# Designing a minibinder against an SRPBCC domain-containing protein

The target is an SRPBCC domain-containing protein from Myxococcota.

Target sequence: MELRTEIEISAPPAAVWEVLTDFARYPEWNPFLVEVQGSPKVGGELRVAVSPPDSREYHLLATLVTYEPQRELRWRGKWGASFLLEGEHFFRLVAVDVDRTRVIHGEDFRGVLVRFLGRKLTLVARGFVFMNQALKRRVESGLRSSQGAASAAASP

Starting binder sequence: MSERMREILARLSPSQQIRFFRLKERFKEDYEAARRGGEPFKLSADLYKEIVSLLDDIQSSGDDNDFDFLYDVAIVLASVLQ

Predicted structure:
């Protein structure tokens, strides 16, 4: 079972990466991954709280499996046991232009429970879209503030 | 018996309850056998099929048996592995 979304953000990959990997600040902006706690190191354990729209909150343990600065962030998580439900959640950044990044946001699901997802998969997909839009707003708003501050400093 | 298990059982038919407990015991037996043999636990094809069959039956038996309920049933069923 594959879920794939994407969004273009008017910012370089470095600016997107900075927001995406600042796990401690996820509760400030992320309507879907409402909390991510743990080490941003490959092999490190993450605790993830997931809140799909119109759904209860889920909590899982994950392992960070890919951490390629400005290119890819990926973790593998399970609910209960791996055979019940396991997901590989990822973000891939592709520079479209010097100041434009395409973010591919997806997950690959496996396990017994996949066939029973039904309407829950639709809510999860909606959660991905909400997160993508919130990421875009956070990155672009932060970039505007930095550009404004730089302009102010250059104008004595 | 945990409070969560009581809540789940209250929503199952008597036949579903019998199947639930039978599968929970089979999970425990297979897990303990793997431990005694020094082997990692592996979910057998027969056990996989019986879990899916029970969850299908539960899902089909009422409008209120959504993914969250099936998830809770599956978690409690496999709790020996956690």
């Amino acid at each position: 079972m594959e879920l794939r979304t994407e969004i273009e953000i008017s910012a370089p990959p470095a600016a997107v990466w900075e927001v995406l990997t600042d796990f401690a600040r996820y509760p400030e902006w992320n309507p879907f991954l409402v909390e991510v706690q743990g080490s941003p190191k490959v092999g490190g354990e993450l605790r993830v709280a997931v809140s799909p729209p119109d759904s209860r909150e889920y909590h899982l343990l994950a392992t960070l499996v890919t951490y390629e600065p400005q290119r890819e962030l990926r973790w593998r998580g399970k609910w209960g046991a791996s055979f019940l439900l396991e997901g590989e959640h990822f973000f891939r950044l592709v520079a479209v232009d010097v100041d434009r990044t395409r973010v591919i946001h997806g997950e690959d699901f496996r396990g017994v429970l996949v066939r029973f997802l039904g309407r829950k998969l639709t809510l999860v997909a909606r959660g991905f879209v909400f997160m993508n839009q919130a990421l875009k707003r956070r990155v672009e708003s932060g970039l505007r503030s930095s550009q404004g501050a730089a302009s102010a400093a250059a104008s004595p | 018996m945990s409070e969560r298990m009581r809540e789940i059982l209250a929503r199952l038919s008597p036949s579903q309850q019998i199947r639930f407990f039978r599968l929970k015991e089979r999970f425990k037996e297979d897990y303990e056998a793997a431990r005694r043999g020094g082997e990692p636990f592996k979910l057998s094809a027969d056990l996989y099929k019986e879990i899916v069959s029970l969850l299908d039956d539960i899902q089909s038996s009422g409008d209120d048996n959504d993914f969250d309920f099936l998830y809770d049933v599956a978690i409690v069923l496999a709790s020996v592995l956690q």

All structures and binding effects described here are computational predictions, and none comes from experimental measurement.

## L70A and Y71H

Each candidate is compared with the reference, the best design so far, which at first is the starting binder. This one alters neighboring residues in binder helix 4: Leu70, which rests on the target's Phe116, and Tyr71, which rests on its Trp79.

For the L70A/Y71H variant, predicted binding is much worse. Ala70 no longer reaches Phe116 and only grazes the target's Leu113, while His71 lies against Trp79 and Leu113 and hydrogen-bonds to the target's Arg56. Lost hydrophobic coverage is a plausible cause, though the substitutions cannot be judged separately.

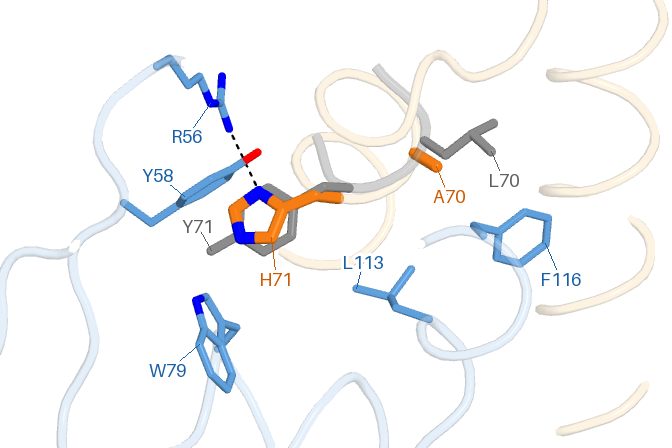
L70A and Y71H near target Arg56, Trp79, Leu113 and Phe116, with old side chains gray, new ones orange and target residues blue. Each close-up shows one of several predicted models, with close polar atoms joined by dashes; some don't hold up in repeat predictions, and the text doesn't count them.

## A74M

Ala74, also in binder helix 4, sits against the target's Leu84 and Leu113. Introduced into this binder, A74M is predicted to be neutral for binding. Met74 keeps the Leu84 contact but gives up Leu113. Its flexible, unbranched chain probably bends to fit without adding useful packing, and the reference stays.

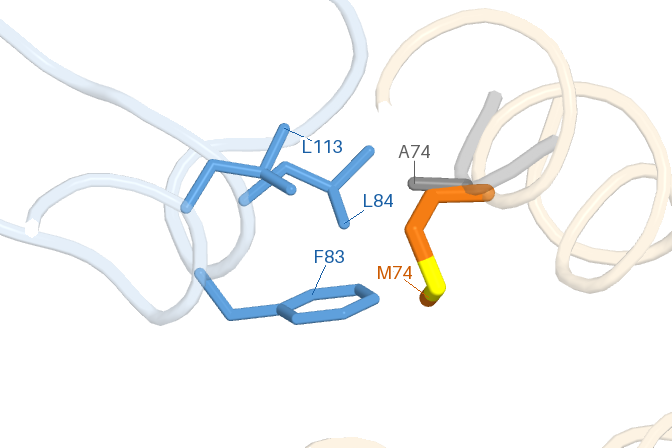
A74M beside target Phe83, Leu84 and Leu113.

## L43Q

Leu43 lies in a binder loop and touches the target's Phe83. The computed call for L43Q is that binding is flat. Gln43 still meets Phe83, and the binder's Ile51 now does too. This loop position seems able to accept a polar side chain, but the substitution is not kept.

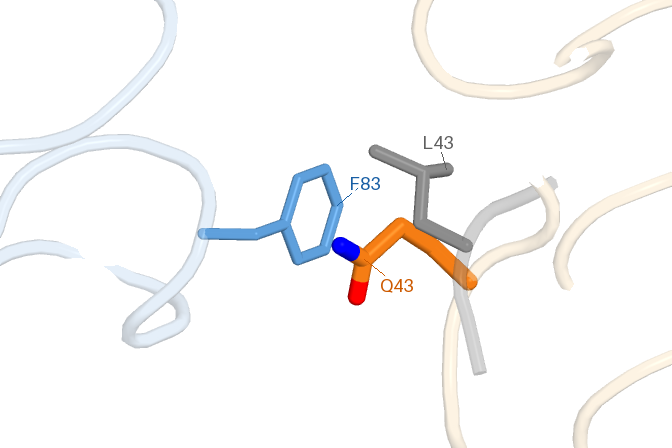
L43Q next to target Phe83.

## F27P

Phe27, in binder helix 2, also leans on the target's Phe83. The F27P variant is expected to bind far less tightly than the reference. Pro27 makes no lasting contact with the target, although the binder's Ala78 now meets target Phe83 and Leu84. Proline removes an aromatic partner and lacks the backbone NH that a helix needs for hydrogen bonding, so both packing and fold may suffer.

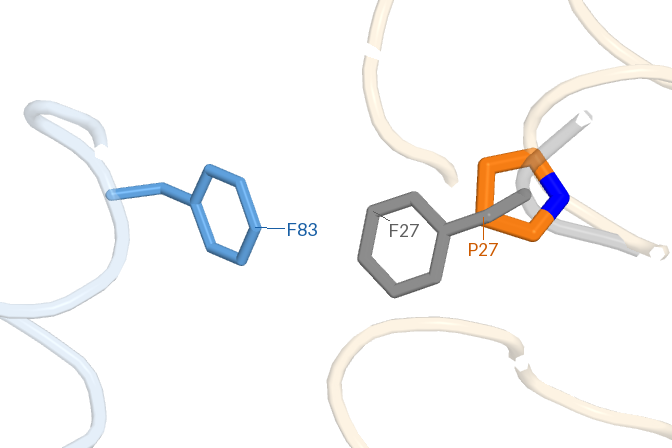
F27P with target Phe83.

## L81F

Leu81, at the end of binder helix 4, is another partner of the target's Phe83. Given L81F, predicted binding stays level. Phe81 has no persistent target contact, which suggests that the leucine's contribution here is minor. The reference is unchanged.

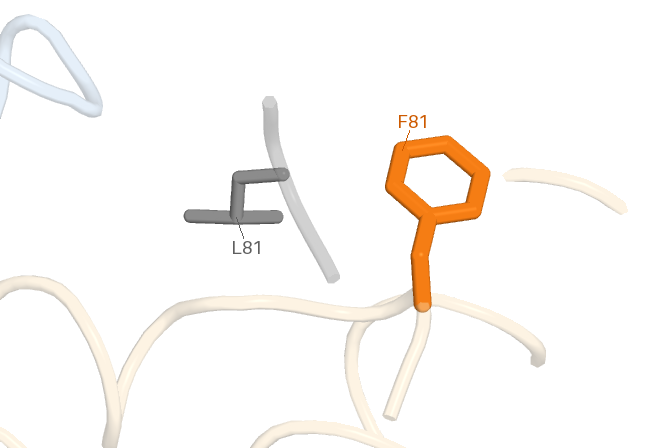
L81F, with the old binder overlaid on the new pose and no target residue near enough to be drawn.

## Y48E and L55M

Both positions belong to binder helix 3, where Tyr48 contacts the target's Val112 and Leu55 its Phe116. For this variant, the modelled interface binds no differently. Glu48 and Met55 keep the same partners, and the binder's Phe41 picks up target Phe83. Methionine is a reasonable hydrophobic stand-in for leucine, and the carbon stem of glutamate may suffice against Val112. Neither substitution is carried forward.

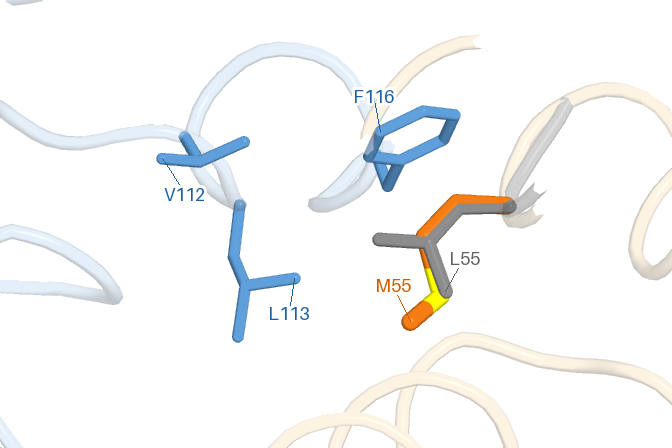
L55M near target Val112, Leu113 and Phe116.

## D68W

Asp68, in binder helix 4, forms salt bridges with the target's Arg56 and Lys120 and a hydrogen bond with its Tyr58. D68W is a predicted setback for binding. Trp68 lies against Arg56 and Tyr58, and the binder's Tyr71 gains target Leu113, but the salt bridges and hydrogen bond disappear. Added surface apparently cannot replace a negative charge between positive side chains.

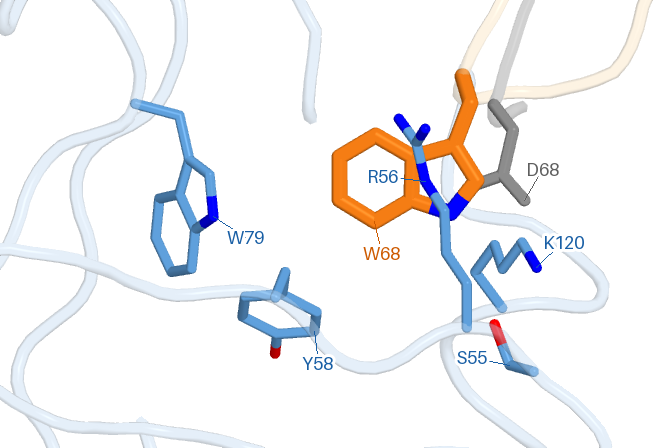
D68W among target Arg56, Tyr58, Trp79 and Lys120.

## I75V

Ile75, in binder helix 4, only brushes the target's Trp79, Gly80 and Leu84. The prediction for I75V is that binding is flat. Val75 retains just a faint contact with Leu84. Removing a carbon from so peripheral a side chain probably costs little, and the reference stands.

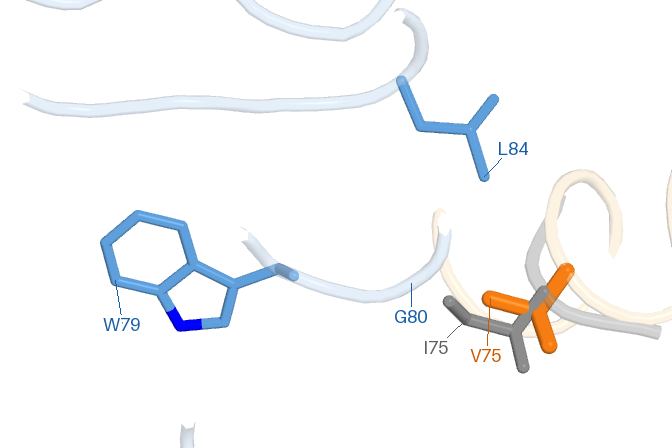
I75V near target Trp79, Gly80 and Leu84.

## V52I

Val52, in binder helix 3, lies against the target's Arg115. The V52I variant should, by prediction, bind about as well as the reference. Ile52 keeps Arg115 and extends to target Val112, so the extra carbon seems to fit without paying off. It is not retained.

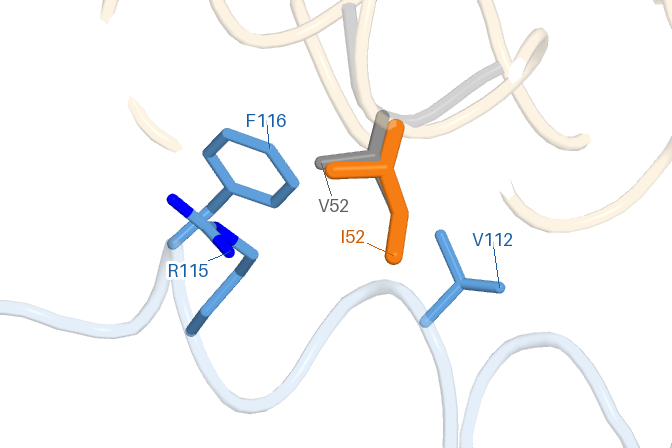
V52I beside target Val112, Arg115 and Phe116.

## V52A and F67R

This candidate shortens the binder's Val52, the partner of target Arg115, and replaces Phe67 in helix 4, which nestles among the target's Leu113, Phe116, Leu117 and Lys120.

Given V52A and F67R, predicted binding drops sharply. The binder cannot be placed reliably on the target, so its new contacts are unknown. Arginine would bring positive charge into a hydrophobic patch beside Lys120, which is a likely problem, but V52A may contribute as well.

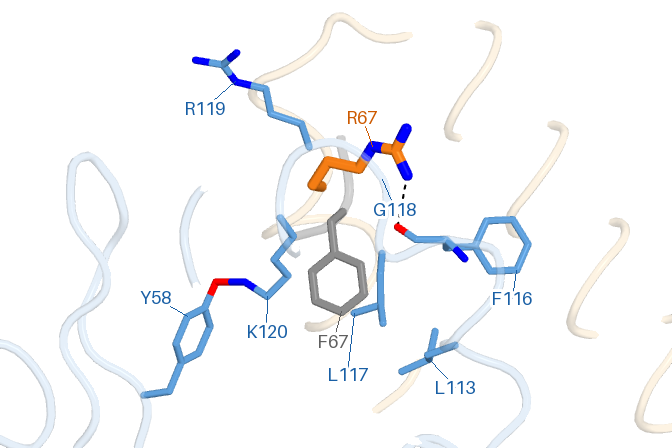
F67R near target Leu113, Phe116, Leu117 and Lys120.

## Y48L and Y71F

The binder's Tyr48 touches target Val112, and its Tyr71 touches target Trp79. With Y48L and Y71F, the computed interface binds no differently. Leu48 maintains the Val112 contact, while Phe71 meets the target's Tyr58 and Leu113 as well as Trp79. Neither tyrosine hydroxyl appears essential, though opposing effects could cancel. The pair is set aside.

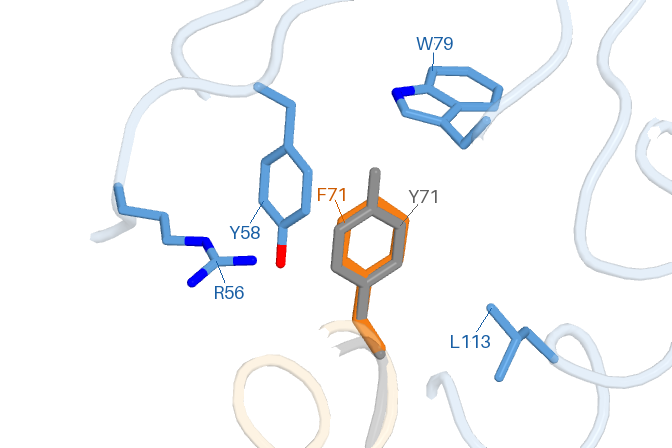
Y71F among target Arg56, Tyr58, Trp79 and Leu113.

## A78T

Ala78, in binder helix 4, makes only glancing contact with the target's Phe83 and Leu84. Introduced into this binder, A78T is a predicted improvement for binding. Thr78 settles against Phe83, and the binder's Phe41 joins it there. The slightly larger side chain probably fills space that alanine leaves beside the ring. This candidate becomes the reference.

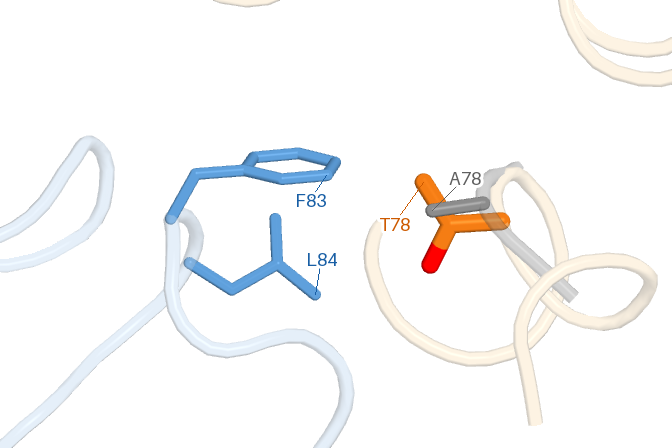
A78T beside target Phe83 and Leu84.

## Q59R and Y71F

In the new reference, Gln59 of binder helix 3 rests on the target's Phe116, and Tyr71 on its Tyr58 and Trp79. The computed call for Q59R with Y71F is that binding is up.

Arg59 stays on Phe116, and Phe71 adds target Leu113, while the binder's Asp56 loses its salt bridge to target Arg115. Arginine can lie favorably across an aromatic ring, and phenylalanine suits nonpolar surroundings. Either could help, and since the earlier Y71F candidate also carried Y48L, neither substitution is isolated. Both join A78T in the reference.

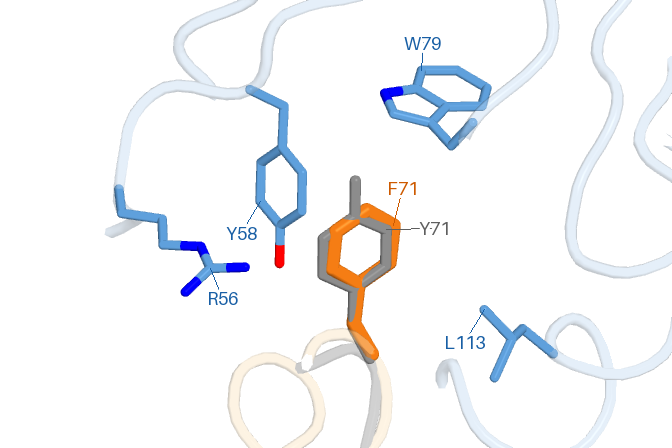
Y71F with target Arg56, Tyr58, Trp79 and Leu113.

## A74L and I75V

The binder's Ala74 sits against target Leu84 and Leu113, and its Ile75 skims target Trp79, Gly80 and Leu84. The A74L/I75V variant is expected to bind much less tightly than the reference.

Leu74 adds target Val112 to its partners, and Val75 just grazes Leu84. Elsewhere, the binder's Phe71 loses target Tyr58 and its Leu81 loses target Ala81, hinting that helix 4 has shifted. Because I75V alone was neutral in the starting binder, suspicion falls on the leucine. Both are discarded.

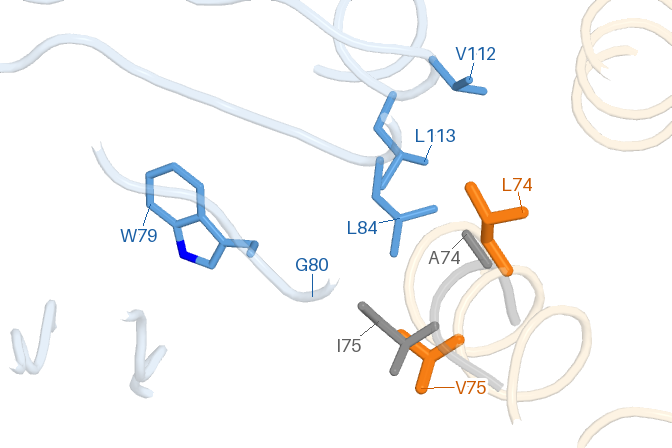
A74L and I75V near target Trp79, Gly80, Leu84, Val112 and Leu113.

## D68A and I75Y

In the reference, binder Asp68 touches the target's Arg56, hydrogen-bonds to its Tyr58 and forms a salt bridge with its Lys120. Binder Ile75 remains at the fringe near target Trp79, Gly80 and Leu84.

Given D68A and I75Y, predicted binding drops steeply. Ala68 has no stable target contact, and Tyr75 lies on Gly80. The binder's Phe71 also loses Tyr58, and its Asp72 loses a salt bridge to Arg56. As with D68W, removing the carboxylate probably hurts, although the bulky tyrosine may share the blame.

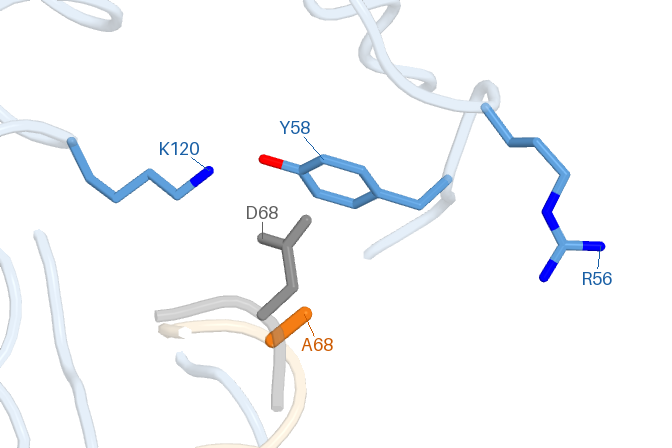
D68A near target Arg56, Tyr58 and Lys120.

## F67Y

This substitution adds a hydroxyl to the binder's Phe67, whose ring lies among target Leu113, Phe116, Leu117 and Lys120. For the F67Y variant, the modelled interface binds far worse.

Tyr67 contacts the target's Arg119 and Lys120 and leaves the hydrophobic residues behind. The binder's Phe71 trades target Tyr58 for Leu85 and Leu117, its Asp68 loses the Tyr58 hydrogen bond, and its Leu81 loses target Ala81. The salt bridge from binder Asp56 to target Arg115 returns but does not compensate. Burying a hydroxyl without a partner is costly, which may drive the ring out and rearrange the interface.

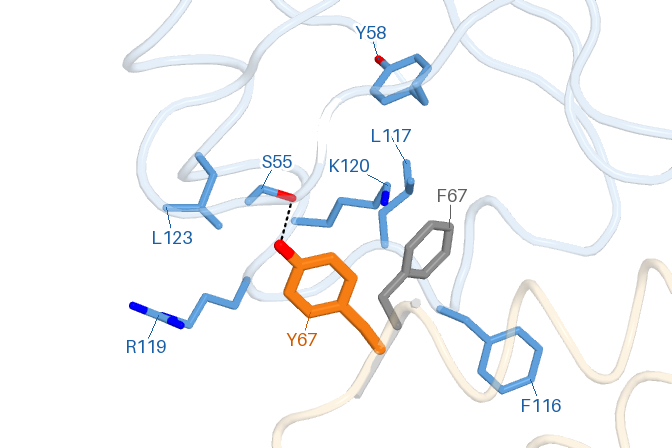
F67Y among target Tyr58, Phe116, Leu117, Arg119 and Lys120.

## A74L

Here the binder's Ala74, in contact with target Leu84 and Leu113, is replaced on its own. A74L is a large predicted setback for binding, so it does not need I75V to do harm.

Leu74 keeps both partners and adds target Val112, so the contacts alone do not explain the loss. Methionine was tolerated here in the starting binder, which suggests that shape matters: branched leucine may be unable to avoid crowding as a flexible chain can. The reference is retained.

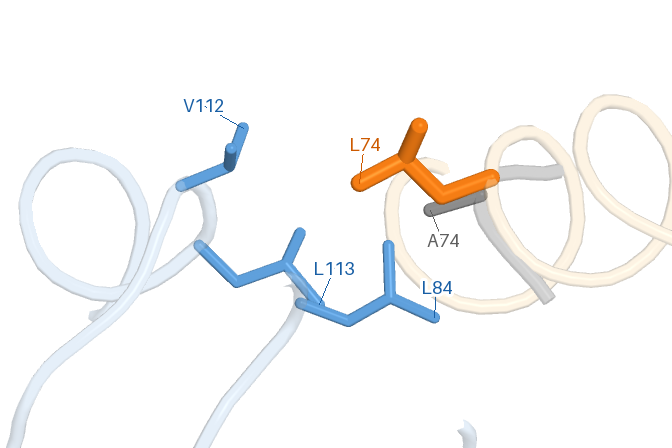
A74L beside target Leu84, Val112 and Leu113.

## The resulting design

The best design overall carries Q59R, Y71F and A78T. It is predicted to bind better than the starting binder, and its interface is modelled with confidence.

Final binder sequence: MSERMREILARLSPSQQIRFFRLKERFKEDYEAARRGGEPFKLSADLYKEIVSLLDDIRSSGDDNDFDFLFDVAIVLTSVLQ

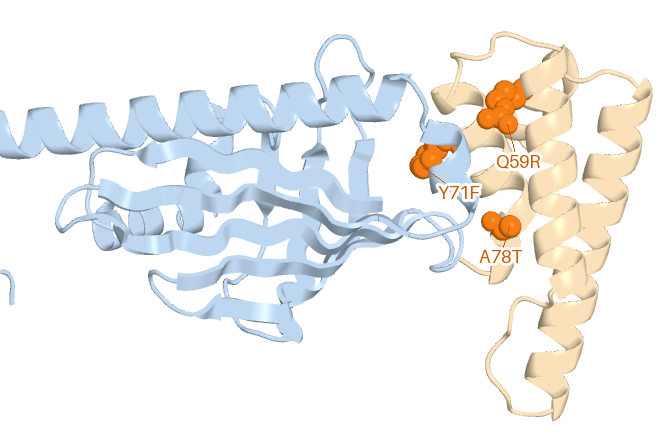
The whole final complex, with the target pale blue, the binder pale orange and side chains that differ from the start as orange spheres.

## What this target wants from a binder

The predictions favor an interface carried largely by binder helix 4. Position 67 prefers phenylalanine against the target's Leu113, Phe116 and Leu117, where even an added hydroxyl is costly. Position 68 prefers aspartate facing target Arg56, Tyr58 and Lys120, supported by binder Asp72. Binder Leu70 and an aromatic residue at 71 cover target Phe116 and Trp79, and the best design pairs Phe71 with Arg59, also on Phe116.

Around the target's Phe83, the predictions favor threonine over alanine at binder position 78, and keeping binder Phe27. Binder positions 43, 48, 52, 55, 75 and 81 accept some substitutions with no computed gain, while position 74 is best left as alanine.

The models argue against proline at binder position 27, polar groups at 67, loss of the charge at 68, leucine at 74, and L70A combined with Y71H. Extra contacts do not reliably improve predicted binding, so the shape and chemistry of each side chain deserve more attention than the amount of target it touches.